The target was an acetolactate synthase sequence from Desulfobulbus, possibly a single domain of the enzyme, and the binder was a nanobody of 121 residues.

Target sequence: MNTAILRLTVNNHPGVMLQICGLFARRAFNLEGIFCNAIDQGATSCIWLTVDETDKLEQVIKQLAKLEDVLAIEERDDARARIQEMEALMARIA

Starting nanobody: QVQLVESGGGVVQPGRSLRLSCAASGFRFSVSGIGWYRQAPGKQRELVASIDMEGDDTNYADSVKGRFTISRDNSKNTMYLQMNSLKPEDTAVYYCAKQPLYSRRLVPDYWGQGTQVTVSS

Residues are numbered sequentially along each chain, without an antibody numbering scheme. The site on the target comprised a helix bearing E58, I61, K62, A65 and K66, a strand running from L71 to E75, and loop residues including E53, E68 and V70.

In the starting nanobody's CDR1, R28 formed salt bridges with target E53 and E75, S30 hydrogen-bonded to target E58, and V31 rested on the helix. In CDR3, P100, L101, Y102 and R104 lay along the target strand. All structures and binding outcomes described here were predicted by computation, and none was measured. Each candidate was built from, and compared with, the best design up to that point, called the reference.

With R104Y, binding was expected to decrease relative to the reference. The arginine had hydrogen-bonded to the target backbone at E68, V70 and L71, whereas the tyrosine candidate could not be placed with confidence. A rigid ring probably made a poor substitute for a flexible, positive side chain able to reach backbone carbonyls.

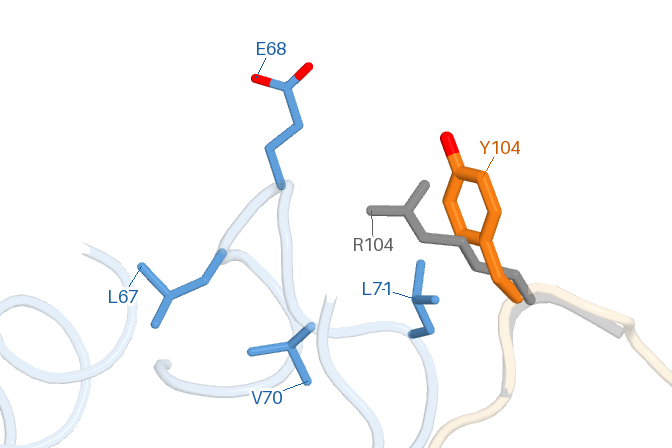
R104Y beside target L67, E68, V70 and L71, with the old side chain gray, the new one orange and target residues blue. Each close-up shows one of several predicted models, with close polar atoms joined by dashes; the text goes by what most predictions agree on, which may be fewer bonds.

For L101N, predicted affinity was on par with the reference. Leucine had touched target I61, I73, E74 and E75 and shared a backbone hydrogen bond with I73, while asparagine kept only the packing against I73. The contacts did not explain why this cost so little, and leucine stayed.

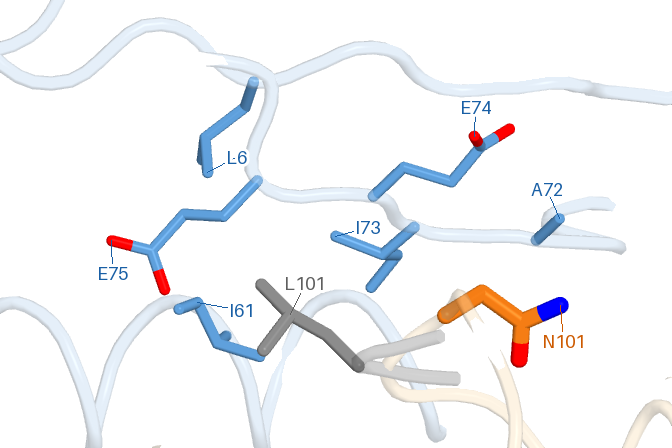
L101N among target I61, I73, E74 and E75.

E54W, in CDR2, made no clear difference in silico and was set aside. Glutamate had only grazed target K62, whereas tryptophan lay across K62, A65 and K66. Binder P100 and L101 both lost contact with target E74, which may have offset the added packing.

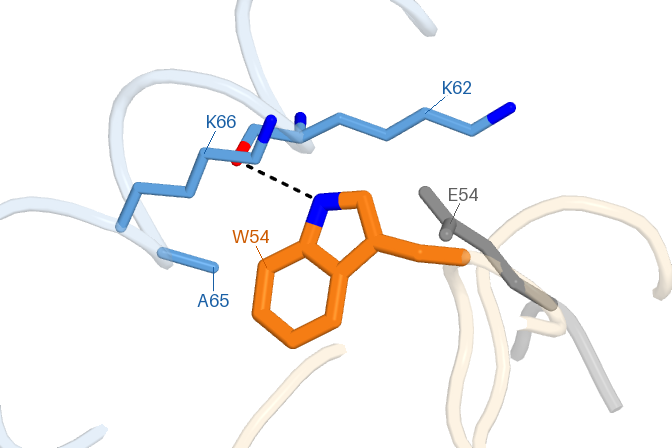
E54W next to target K62, A65 and K66.

The pair V31Q+L101W underperformed the reference in the prediction. Valine and leucine had both packed against target I61, and no reliable complex emerged once they were replaced. A polar amide at 31 or a bulky indole at 101 could have disturbed this nonpolar contact, but their effects could not be separated.

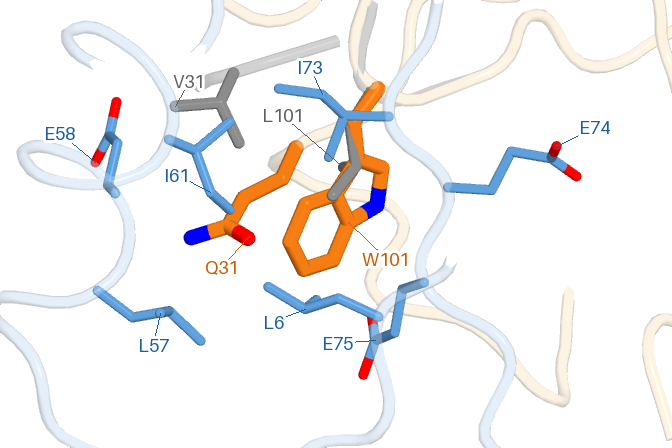
V31Q+L101W with target L57, E58, I61 and I73 to E75.

The modeled complex suggested that Y102H left binding about unchanged, so tyrosine was retained. Histidine preserved the contacts with target A65, A72 and I73, including the backbone bond to I73. It exchanged target L71 for packing and a hydrogen bond at V70, apparently an even trade.

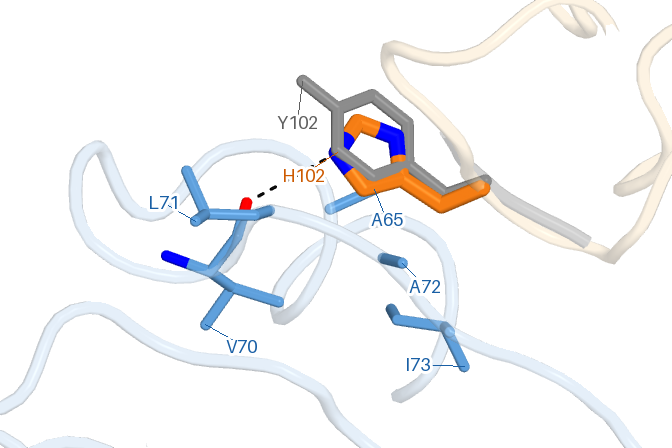
Y102H with target A65 and V70 to I73.

S103L looked neutral in the calculation and was not adopted. Serine had sat at the fringe of target L71 and A72, and leucine settled against A72. Covering so small a side chain presumably offered little gain.

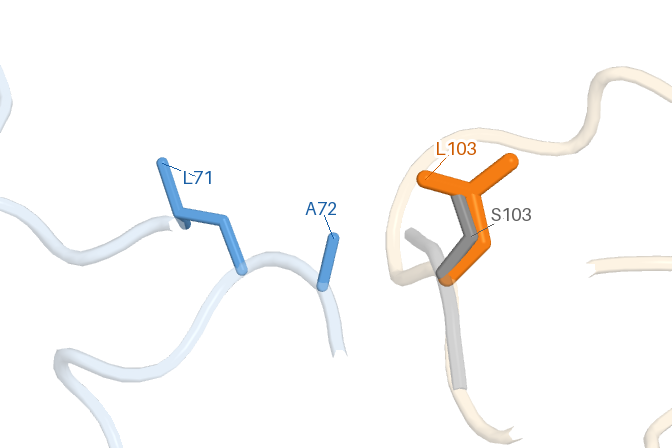
S103L alongside target L71 and A72.

When V31Y was introduced, binding was expected to weaken. Valine had fitted against target E58, I61 and K62, but the tyrosine candidate had no well-defined placement. The ring was probably too large for the space between CDR1 and the helix.

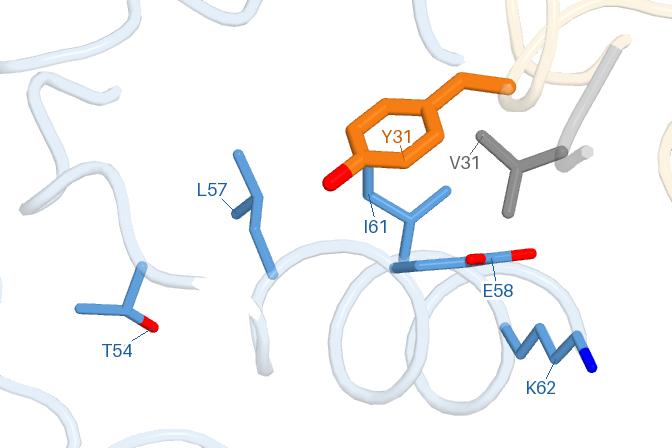
V31Y facing target L57, E58, I61 and K62.

With S30D, computed affinity declined. Serine had hydrogen-bonded to target E58, and with aspartate the arrangement of the complex became uncertain. The likely cause was the replacement of a hydrogen-bond donor by a carboxylate, which would repel the glutamate.

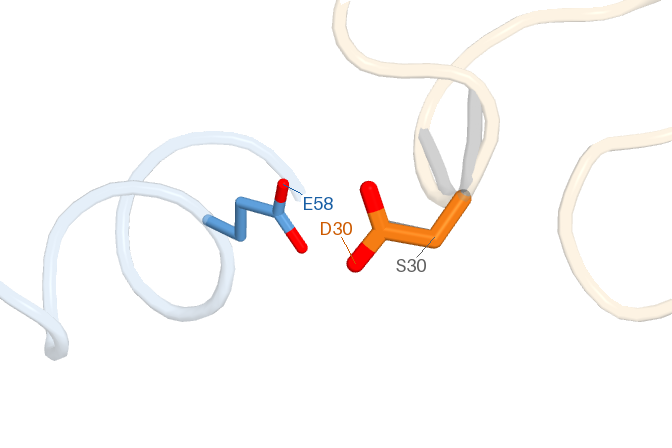
S30D laid onto the earlier design's pose, beside target E58.

V31I registered as an improvement in silico and became the reference. Isoleucine kept the contacts with target E58 and I61, though not K62. Elsewhere, binder R28 gained a salt bridge to target E58 and binder Y102 reached target V70, while binder L101 lost target E74. The extra carbon may have adjusted how the loops sat while preserving a branched, nonpolar contact.

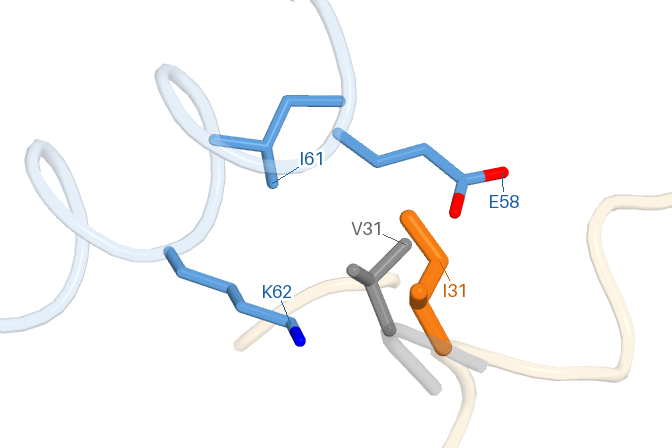
V31I against target E58, I61 and K62.

R28K fell far below the reference in predicted binding. Arginine had bridged target E53, E58 and E75, and the lysine candidate yielded no trustworthy complex. Since the charge was conserved, the broad guanidinium group, which can engage several carboxylates at once, appeared to be what mattered.

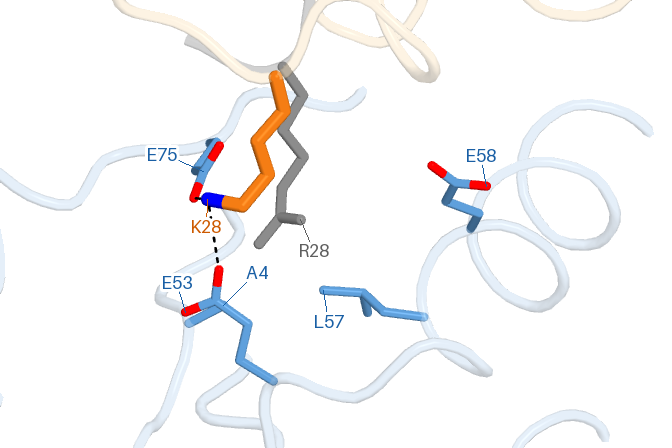
R28K amid target E53, L57, E58 and E75.

Modeling indicated that L101D loosened binding greatly. Leucine's contacts with target I61, I73 and E75 gave way to an unresolved interface. Because the similarly sized asparagine had been tolerated earlier, the likely fault was a negative charge placed against nonpolar residues and near target E74 and E75.

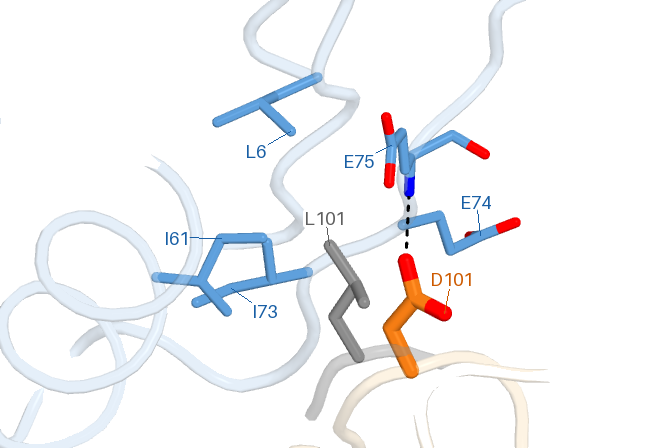
L101D with target I61, I73, E74 and E75.

R104K appeared equivalent to the reference in the prediction, and arginine was kept. Lysine lost the hydrogen bond to target V70 but held the bond to the E68 backbone and both interactions with L71. Unlike position 28, this position seemed to accept either long, positive side chain.

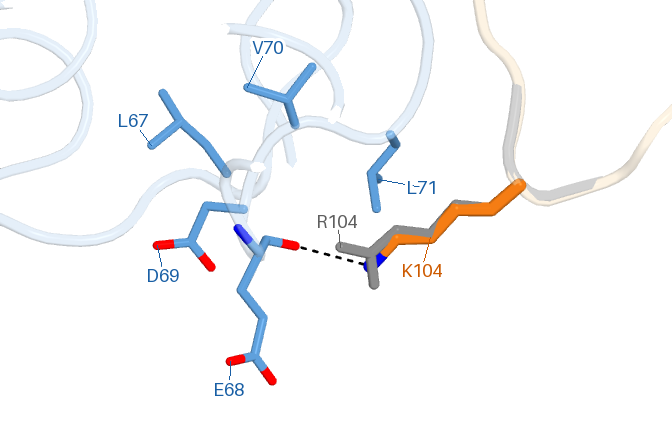
R104K along target L67 to L71.

With P108F, in CDR3, binding was expected to increase, and the change joined V31I in the reference. Neither proline nor phenylalanine made a persistent contact with the target, so the contacts did not explain the gain. An effect on the shape of the loop was one possibility.

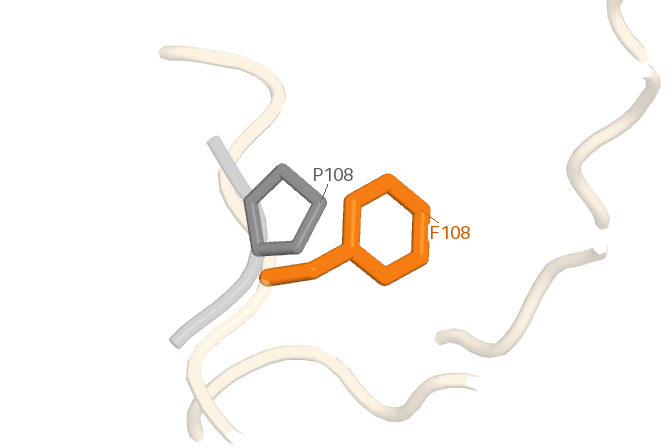
P108F, with no target residue close enough to be drawn.

For L101Y+S103W, computed affinity dropped steeply. Leucine had spanned the target's helix and strand, serine had merely brushed that strand, and the candidate could not be positioned reliably. Crowding by one or both aromatic rings was plausible, although neither change was examined alone.

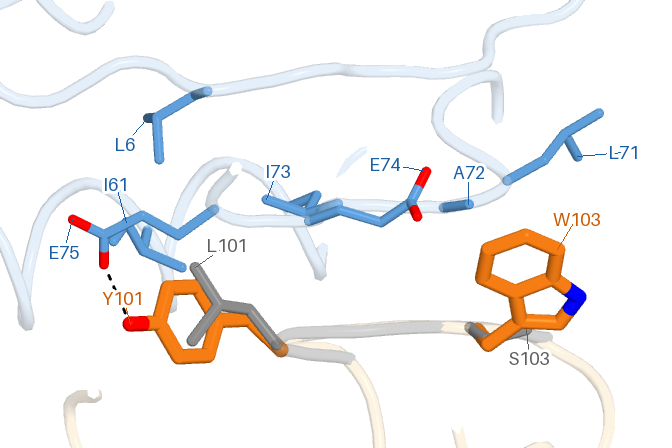
L101Y+S103W with target I61 and L71 to E75.

L101M+S103P was a large setback in silico. No dependable structure replaced the one in which L101 had paired with the backbone of target I73. Proline, which restricts the backbone and lacks an amide hydrogen, may have distorted this stretch of CDR3, but methionine could also have been responsible.

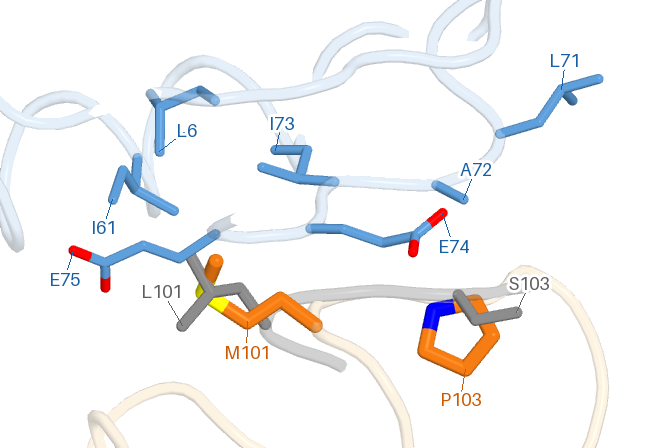
L101M+S103P with target I61 and L71 to E75.

I31V+P100D outperformed the reference in the prediction, and both changes were carried forward. The restored valine touched target E58, I61 and K62, as isoleucine had in the latest reference. Aspartate kept proline's packing against target E74 and added a hydrogen bond to the E75 backbone, despite bringing like charges together at E74. Binder M53 now reached target A65 and binder E54 formed a salt bridge with target K66, while binder Y102 lost target V70. The new bonds may have helped, but neither change could be credited alone.

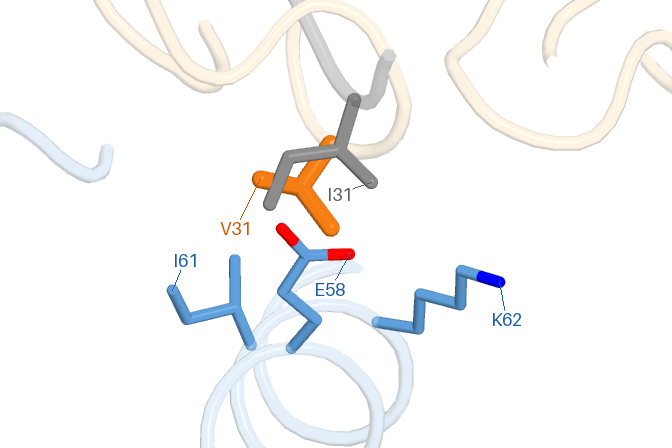
I31V beside target E58, I61 and K62.

The modeled complex suggested that D100N tightened binding, and this candidate became the reference. Asparagine retained the contact with target E74 and the hydrogen bond to the E75 backbone, and it also packed against E75. The neutral amide probably preserved the fit of aspartate while relieving its repulsion from target E74.

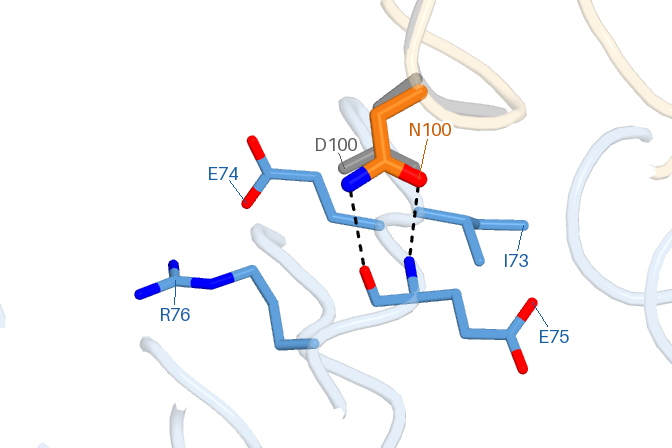
D100N along target I73, E74, E75 and R76.

The best design overall differed from the start by P100N+P108F, position 31 having returned to valine. Its predicted binding was far better than that of the starting nanobody, and its interface was modeled with confidence.

Final nanobody: QVQLVESGGGVVQPGRSLRLSCAASGFRFSVSGIGWYRQAPGKQRELVASIDMEGDDTNYADSVKGRFTISRDNSKNTMYLQMNSLKPEDTAVYYCAKQNLYSRRLVFDYWGQGTQVTVSS

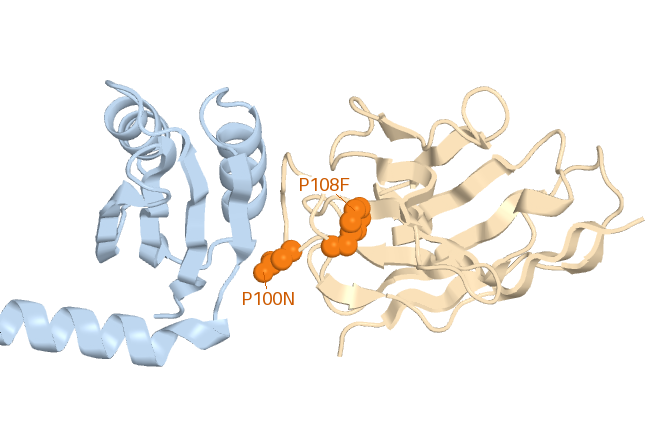
The whole final complex, with the target pale blue, the binder pale orange and the side chains of P100N and P108F as orange spheres.

Taken together, the predictions favored a binder that paired with the backbone of the target strand, covered the adjoining helix and complemented the surrounding glutamates. In CDR1 they favored arginine specifically at 28, a small hydrogen-bond donor at 30, and valine or isoleucine at 31. In CDR3 they favored a neutral amide at 100, leucine at 101 (with asparagine tolerated), tyrosine or histidine at 102, and arginine or lysine at 104. Phenylalanine at 108 helped without steady target contact, and binder M53 and E54 supplied packing and a salt bridge on the helix.

The predictions disfavored negative charge at binder positions 30 and 101, lysine at 28, and tyrosine at 31 or 104. They also disfavored the paired changes that put a large ring or methionine at 101 alongside glutamine at 31 or tryptophan or proline at 103. Extra nonpolar contact at 54 or 103 brought no predicted benefit on its own.